The target is a DUF86 domain-containing protein from Alphaproteobacteria: MPSLSSDREYDACEDIVTNAEAALRFTAAMTFAAFEADLLTQYAVVRCLEIISEASRRLTAETKARHPGIPWRDMADAGNLYRHAYHRVSLDIVWKTVHDQLNPITAVCRVELSRPQAP

The starting design is a 69-residue minibinder: DEEEIAFYERQLKRINRAIDKVFLELFEVFKDKSGDPKEKKREIARLQATLAALNYKFDYVRNKLDEVE

Backbone model:
């Protein structure tokens, strides 16, 4: 069956898209210097990344295998750091994640959300 | 086992809702420009401590769920 294997994966893909698009929106008109000075945006973006990380853990190995260009393991592992080390997470790493990784994973999740559902 | 999975998933949802409430409070404090700066700094520290405790509980429950799944 070439569809999402469960409501769990469908919900995970929606969470990823929603939060990736939010993080991109929050930073769209910012320089890195402005981001460094804006605690509200920093906390909002890091929370989005944490939600994305947790949602990626709900995807099956089969789904992830369809998209080997996404660093699924790194994405899942990063969530623990976001939850426990807001002050230890380098803001340049957060910034790089937003700008390098969120558009590709959004595109992947939109592909998965558009797959035909099993009858 | 299925009942145990459902139990831990409900706990994760409750913890996530509590985390979201802390973030909403943080955002309100960050936006407030009228208050005493020392009180603002103190409130942020209190909310950060609450968030740390909730994140610890989240990881505990996540680890338990991972053991069952």
């Amino acid at each position: 069956m070439p569809s999402l294997s469960s409501d769990r994966e469908y919900d995970a893909c929606e969470d990823i898209v929603t939060n990736a698009e939010a993080a991109l929106r929050f930073t769209a008109a910012m320089t890195f210097a402005a981001f460094e000075a804006d605690l509200l945006t920093q906390y909002a973006v890091v929370r989005c990344l944490e939600i994305i990380s947790e949602a990626s853990r709900r995807l099956t190995a089969e789904t992830k295998a369809r998209h080997p260009g996404i660093p699924w393991r790194d994405m899942a592992d990063a969530g623990n750091l976001y939850r426990h080390a807001y002050h230890r997470v380098s803001l340049d790493i957060v910034w790089k994640t937003v700008h390098d990784q969120l558009n590709p994973i959004t595109a992947v999740c939109r592909v998965e959300l558009s797959r035909p559902q099993a009858p | 086992d299925e009942e145990e999975i459902a139990f831990y998933e409900r706990q994760l949802k409750r913890i996530n809702r509590a985390i979201d409430k802390v973030f909403l409070e943080l955002f309100e404090v960050f936006k407030d420009k009228s208050g005493d700066p020392k009180e603002k700094k103190r409130e942020i520290a209190r909310l950060q401590a609450t968030l740390a405790a909730l994140n610890y509980k989240f990881d505990y429950v996540r680890n338990k769920l991972d053991e069952v799944e």

The binder lays two helices across a largely helical site. At one end, the target offers a hydrophobic patch of Leu39, Leu40, Tyr43 and Ala44. The rest is more polar, including Arg8, Arg47, Glu50, Glu54, Arg57 and a stretch from Arg83 to His87. All structures and binding effects described here are computed, not measured. Each round modifies the reference, meaning the best design so far, and is judged against it.

What does Q48L/D59R do in round 1? On the binder's second helix, Gln48 hydrogen-bonds to target Tyr43 and His87, while Asp59 forms a salt bridge with target Arg83 and a hydrogen bond with His84.

Prediction: The pair is severely damaging, and the starting design remains the reference. No reliable bound arrangement emerges. Leucine cannot make the glutamine's hydrogen bonds, and arginine may repel target Arg83, so either could be responsible.

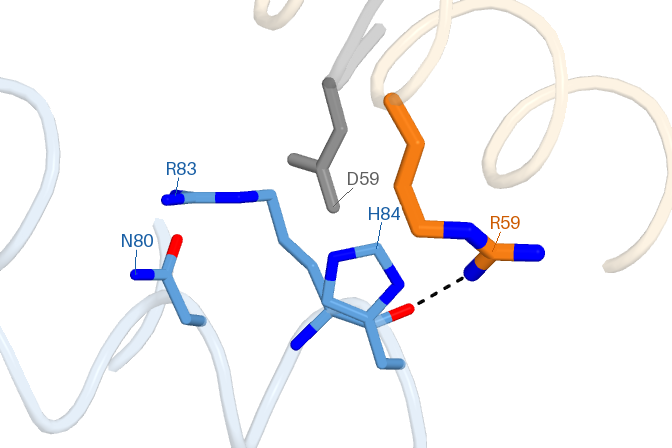
D59R, with the old side chain in gray, the new one in orange and target Asn80, Arg83 and His84 in blue. Dashes in these pictures mark polar contacts in a single prediction; a bond that most other predictions lack is treated as absent in the text.

How does F23Y/Q48E/N55W fare in round 2? Besides Gln48, it replaces binder Phe23, which rests on target Tyr43, Arg47 and Tyr86, and binder Asn55, which hydrogen-bonds to the backbone of target Arg83.

Prediction: The trio is tolerated, with no real gain, and is not kept. Binder Tyr23 adds a hydrogen bond to target Glu50, binder Glu48 keeps the bond to target Tyr43, and the tryptophan lies against target Glu50 and Arg83 without the backbone bond. Gains and losses may cancel.

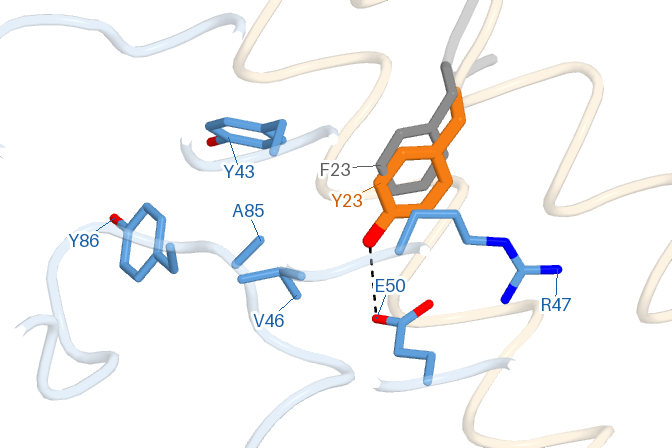
F23Y among target Tyr43, Arg47, Glu50 and Tyr86.

What about Q48R alone in round 3, which puts a positive charge where glutamine bridges target Tyr43 and His87?

Prediction: Arginine is tolerated, leaving the reference unchanged. It hydrogen-bonds to and leans on target His87 but lets go of Tyr43, suggesting that this position does not need both bonds.

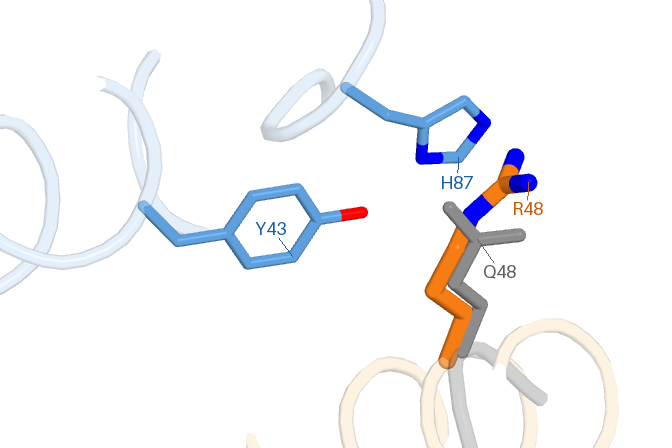
Q48R beside target Tyr43 and His87.

Round 4 tries F30L on the binder's first helix. What happens when leucine replaces the ring that covers target Leu39, Leu40 and Tyr43?

Prediction: The substitution is advantageous and enters the reference. Leucine touches the same three residues, and farther away binder Arg62 settles against target Arg57. A smaller aliphatic side chain may fit this hydrophobic patch more comfortably, although the contacts do not establish why.

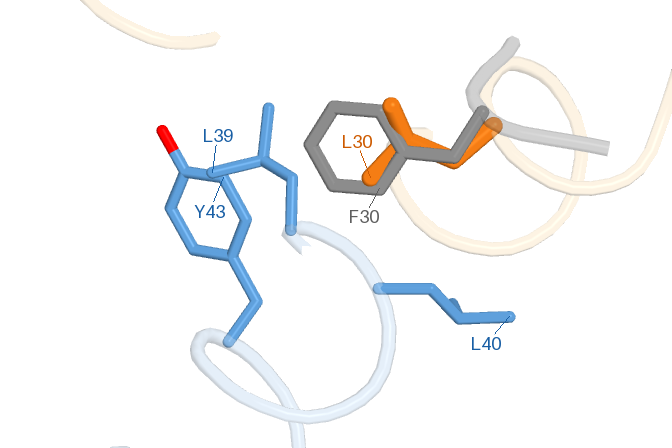
F30L with target Leu39, Leu40 and Tyr43.

Binder Leu51, on the second helix, sits against target Tyr86. How does L51F change things in round 5?

Prediction: It is damaging, so leucine stays. Phenylalanine still meets target Tyr86 and gains no other partner. The contacts leave the loss unexplained, though a rigid ring may be harder to accommodate.

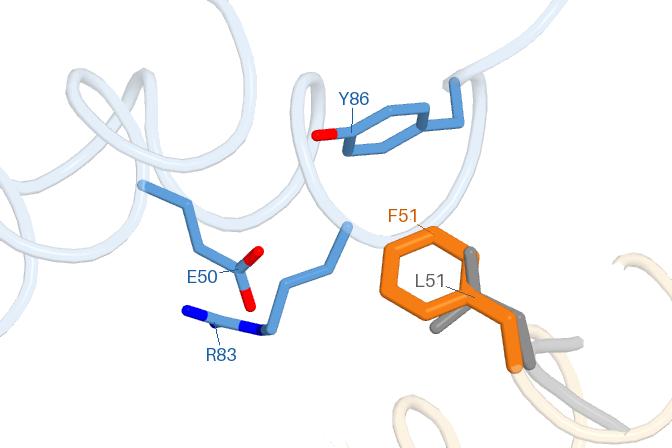
L51F near target Glu50, Arg83 and Tyr86.

What follows from F23Q in round 6, where the reference's phenylalanine lies across target Tyr43 and Arg47?

Prediction: The effect is strongly damaging, and the substitution is dropped. Glutamine still touches target Arg47 and finds a hydrogen bond to Tyr86, but loses Tyr43. The new bond apparently cannot replace the broad surface of an aromatic ring.

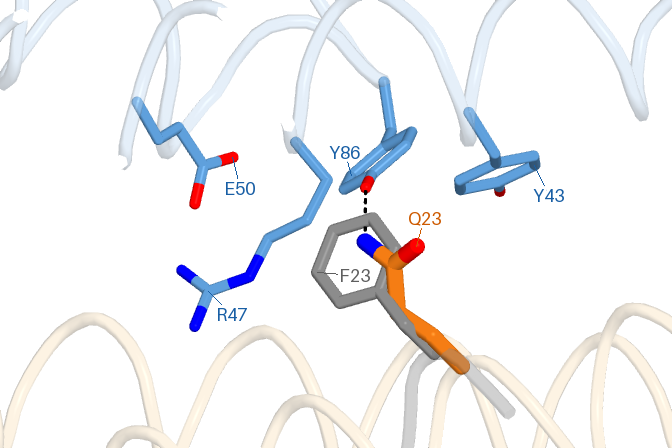
F23Q with target Tyr43, Arg47, Glu50 and Tyr86.

Binder Asn16 hydrogen-bonds to target Arg47, and binder Leu51 contacts target Tyr86. What does N16S/L51K do in round 7?

Prediction: Together they are damaging, and neither is kept. Serine preserves hydrogen bonding to target Arg47, while lysine trades target Tyr86 for a salt bridge with Glu50. Partly burying a charge may cost more than that bridge returns, but the serine could also contribute.

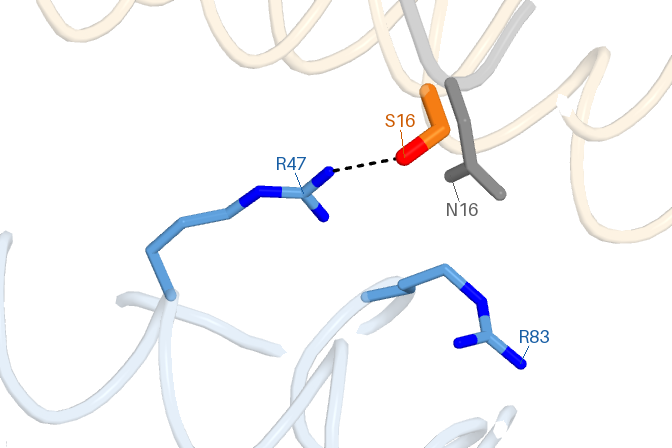
N16S near target Arg47 and Arg83.

In round 8, how does L51Y compare with the leucine lying against target Tyr86?

Prediction: Tyrosine is damaging and is set aside. It hydrogen-bonds to target Glu50 and touches Arg83 and Tyr86, while binder Asn16 loses a bond to target Arg47. All three replacements for Leu51 reach farther than leucine, so space may be limited here. Extra contacts need not mean a better fit.

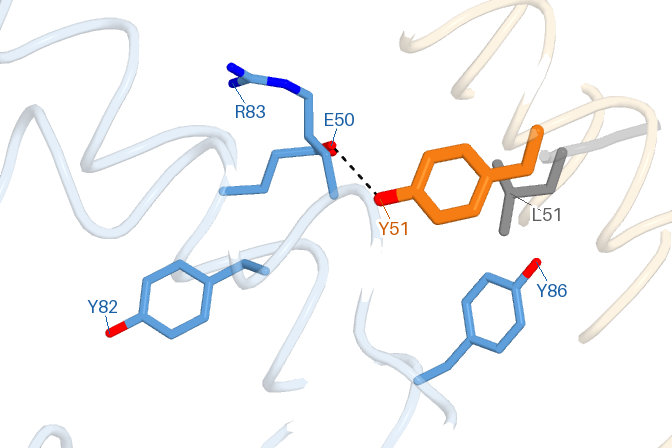
L51Y among target Glu50, Tyr82, Arg83 and Tyr86.

What does F23Y do by itself in round 9? It adds a hydroxyl to the ring resting on target Tyr43 and Arg47.

Prediction: This substitution is advantageous and joins F30L in the reference. Tyrosine keeps both ring contacts and hydrogen-bonds to target Glu50, probably helping because it adds a polar partner without giving up the ring's packing. Elsewhere, binder Lys31 gains contact with target Leu40, and binder Leu51 leaves target Tyr86. The companion substitutions in round 2 may have masked the benefit.

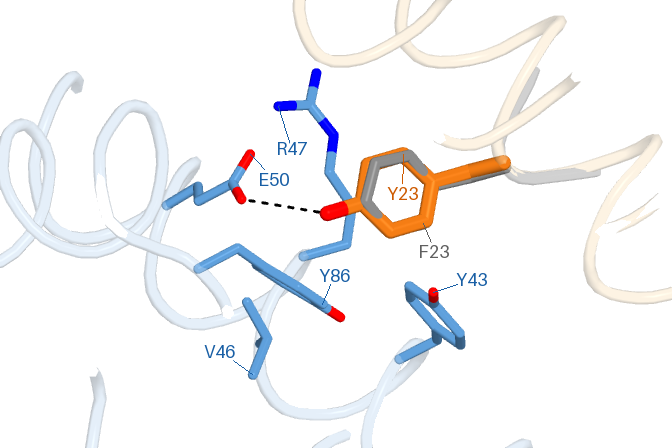
F23Y with target Tyr43, Val46, Arg47, Glu50 and Tyr86.

Binder Leu65, late in the second helix, has no consistent contact with the target. Does L65Q matter in round 10?

Prediction: It is damaging, and leucine is retained. Glutamine has no lasting target partner either, and distant binder Asn16 loses a hydrogen bond to target Arg47. Direct contacts offer no explanation, but leucine may help hold the binder's helices together.

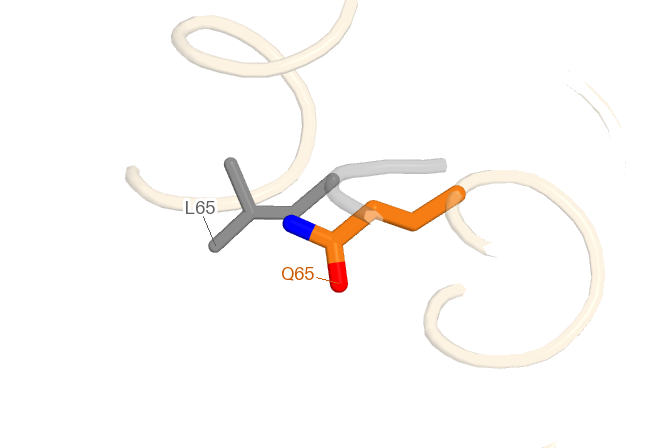
L65Q on the binder, with no target residue close enough to show.

How does A6R/E9D/Q48E fare in round 11? Binder Ala6 has no regular partner, Glu9 forms a salt bridge with target Arg8, and binder Gln48 hydrogen-bonds to target Tyr43.

Prediction: The combination is advantageous and becomes the reference. The new arginine grazes target Leu4, aspartate keeps the bridge while nestling against target Arg8, and glutamate retains the bond to target Tyr43. Binder Glu2 and Ile5 also reach target Leu4, with Ile5 touching Arg8 too. Closer seating of the first helix may explain the gain, though no single substitution can be credited.

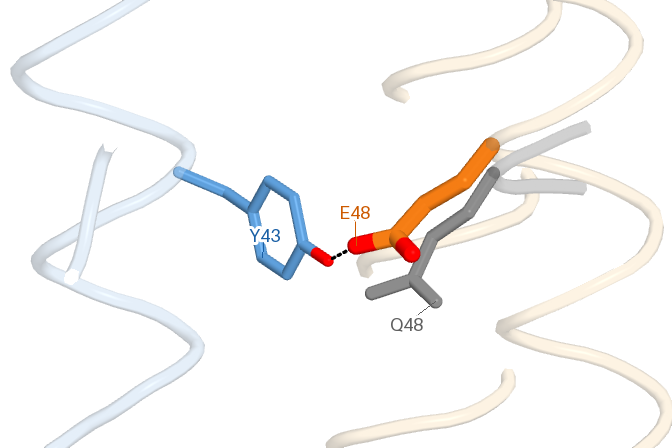
Q48E beside target Tyr43.

Binder Leu26 contacts target Tyr43, and binder Phe58 lies over target Glu54 and Arg83. What comes of L26I/F58Y in round 12?

Prediction: As a pair they are advantageous, and both are carried forward. Each keeps its predecessor's partners, and the tyrosine adds a hydrogen bond to target Glu54, which binder Leu12 now also touches. This resembles the ring-plus-hydroxyl arrangement at binder position 23, although isoleucine's share cannot be separated.

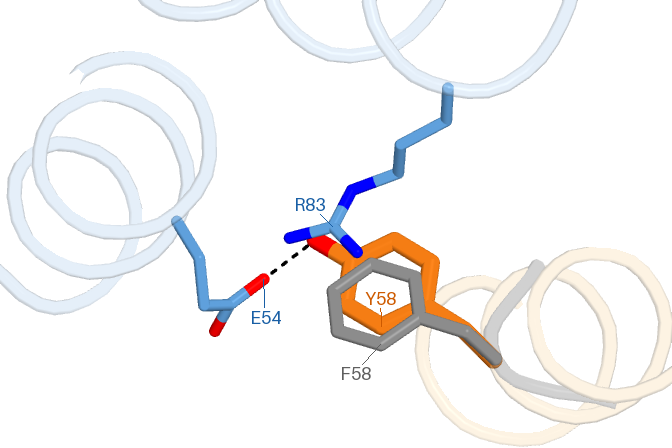
F58Y with target Glu54 and Arg83.

Round 13 tries Y58D. What if aspartate replaces the ring that contacts target Arg83 and hydrogen-bonds to Glu54?

Prediction: The change is severely damaging, so tyrosine stays. Aspartate only brushes target Arg83, and binder Asn55 loses a hydrogen bond to that residue, though binder Asp59 gains a salt bridge to it. Lost packing and a negative charge near target Glu54 are likely causes.

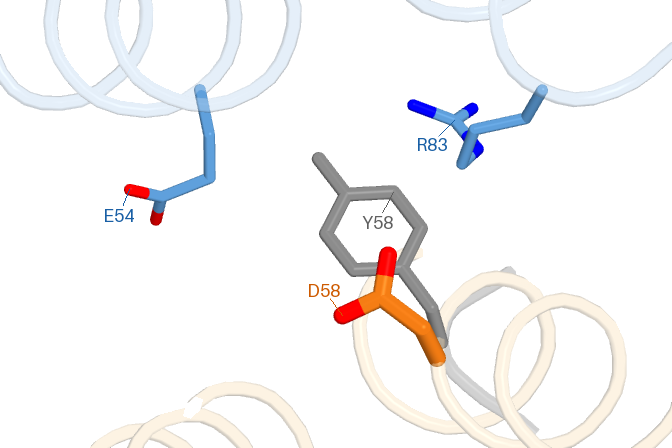
Y58D with target Glu54 and Arg83.

What does N16S/N55W/E69S do in round 14? The binder's Asn16 and Asn55 hydrogen-bond to target Arg47 and Arg83 respectively, and its terminal Glu69 pairs with target Arg8.

Prediction: The set is tolerated but does not displace the reference. Binder Ser16 keeps the bonds to target Arg47, while binder Ser69 finds no stable partner. Tryptophan spreads over target Glu50, Glu54 and Arg83, perhaps making up in packing for the lost hydrogen bonds.

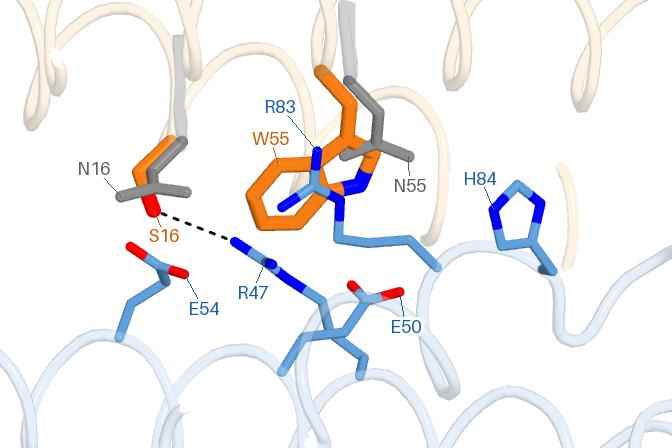
N55W and N16S with target Arg47, Glu50, Glu54, Arg83 and His84.

How does N55G fare in round 15? The asparagine rests on target Arg83 and bonds to both its backbone and its side chain.

Prediction: Glycine is highly damaging and is discarded. It makes only glancing contact with target Arg83 and His84. Unlike tryptophan, it offers no packing in exchange for the bonds, and its flexibility may also loosen the second helix.

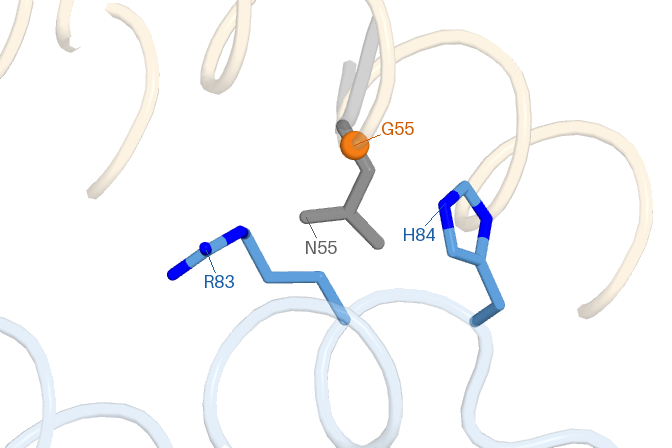
N55G near target Arg83 and His84.

Binder Asp1 sits at the start of the chain without a regular target partner. What is the effect of D1N in round 16?

Prediction: Removing the charge is tolerated, and the reference stands. Asparagine does not engage the target either, which probably explains why so little changes.

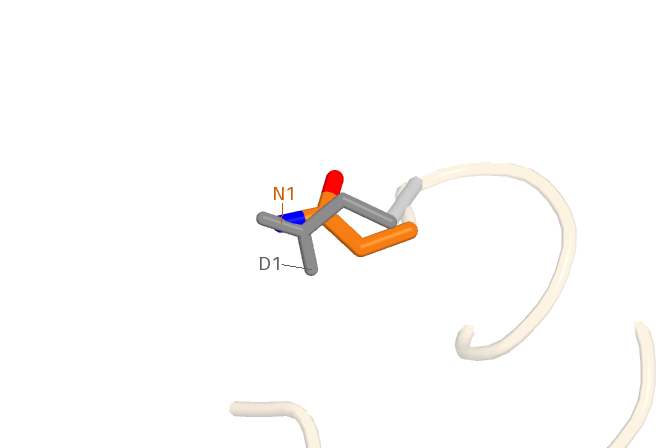
D1N on the binder, with no target residue near enough to draw.

What happens with N16Q/Y23V/E48I in round 17? Binder Asn16 bonds to target Arg47, binder Tyr23 engages target Tyr43, Arg47 and Glu50, and binder Glu48 bonds to target Tyr43 and His87.

Prediction: This trio is strongly damaging and goes no further. Glutamine retains only the backbone-mediated bond with target Arg47, valine hardly reaches target Arg47 and Tyr86, and isoleucine just skims target Tyr43. Losing the ring is a plausible cause given round 6, but the missing polar contacts may matter too.

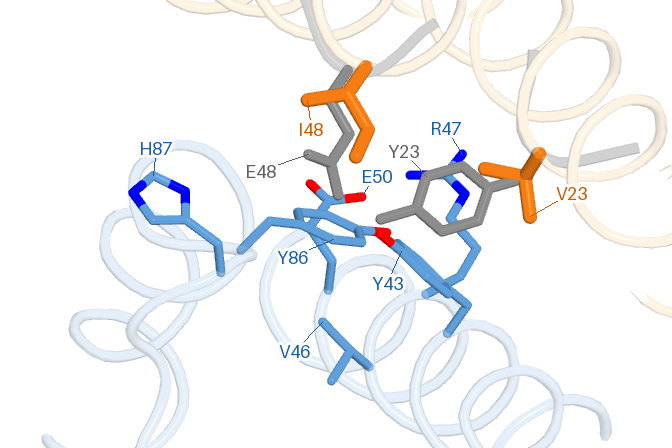
Y23V and E48I among target Tyr43, Arg47, Glu50, Tyr86 and His87.

How does E48D/D59E/L65I fare in round 18? Binder Glu48 bonds to target Tyr43 and His87, binder Asp59 bonds to and rests on target His84, and binder Leu65 grazes target Arg8.

Prediction: Although every charge is preserved, the set is severely damaging and is rejected. The new aspartate keeps target Tyr43 but exchanges His87 for contact with Tyr86. The glutamate only skirts target Asn80, Arg83 and His84, and isoleucine still grazes target Arg8. Side-chain length and shape appear to matter, though the loss cannot be assigned to one position.

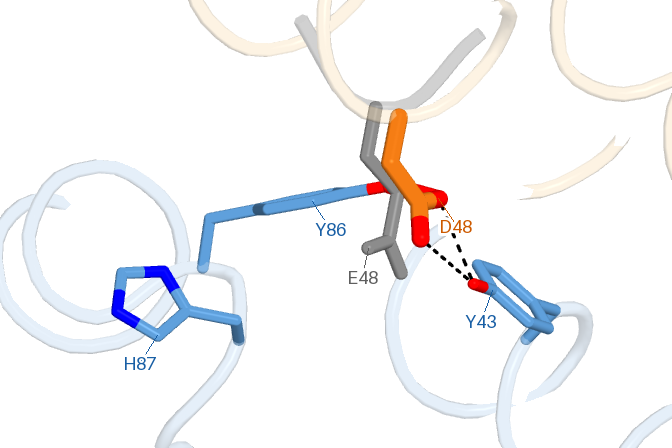
E48D with target Tyr43, Tyr86 and His87.

The best design is the reference from round 12, which carries A6R/E9D/F23Y/L26I/F30L/Q48E/F58Y and is predicted to be far better than the start: DEEEIRFYDRQLKRINRAIDKVYLEIFEVLKDKSGDPKEKKREIARLEATLAALNYKYDYVRNKLDEVE

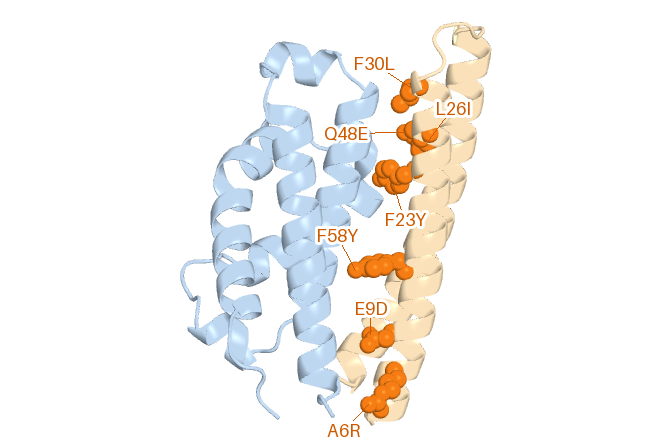
The final complex, with the target in pale blue, the binder in pale orange and side chains that differ from the start as orange spheres.

Against this target, the predictions favor tyrosines at binder positions 23 and 58, each packing against a target arginine (Arg47 or Arg83) while hydrogen-bonding to a target glutamate (Glu50 or Glu54). They also favor hydrophobic cover for the patch around target Tyr43, supplied by binder Ile26, Phe27 and Leu30, with leucine preferred over phenylalanine at 30.

Around these anchors, the best model pairs acidic binder residues 9, 20 and 66 with target Arg8, Arg47 and Arg57, and sets binder Asp59 against target His84. On the binder, position 16 suits a small hydrogen-bonding residue, and 48 accepts glutamine, glutamate or arginine. Position 55 appears to need a side chain that engages target Arg83, as asparagine or tryptophan does.

The predictions disfavor removing the binder's rings at 23 or 58, placing glycine at 55, putting longer side chains at 51, or swapping Leu65 for glutamine. Hydrophobic residues or the shorter aspartate at 48, and replacements for Asp59, also deserve caution, though that evidence comes only from combined substitutions.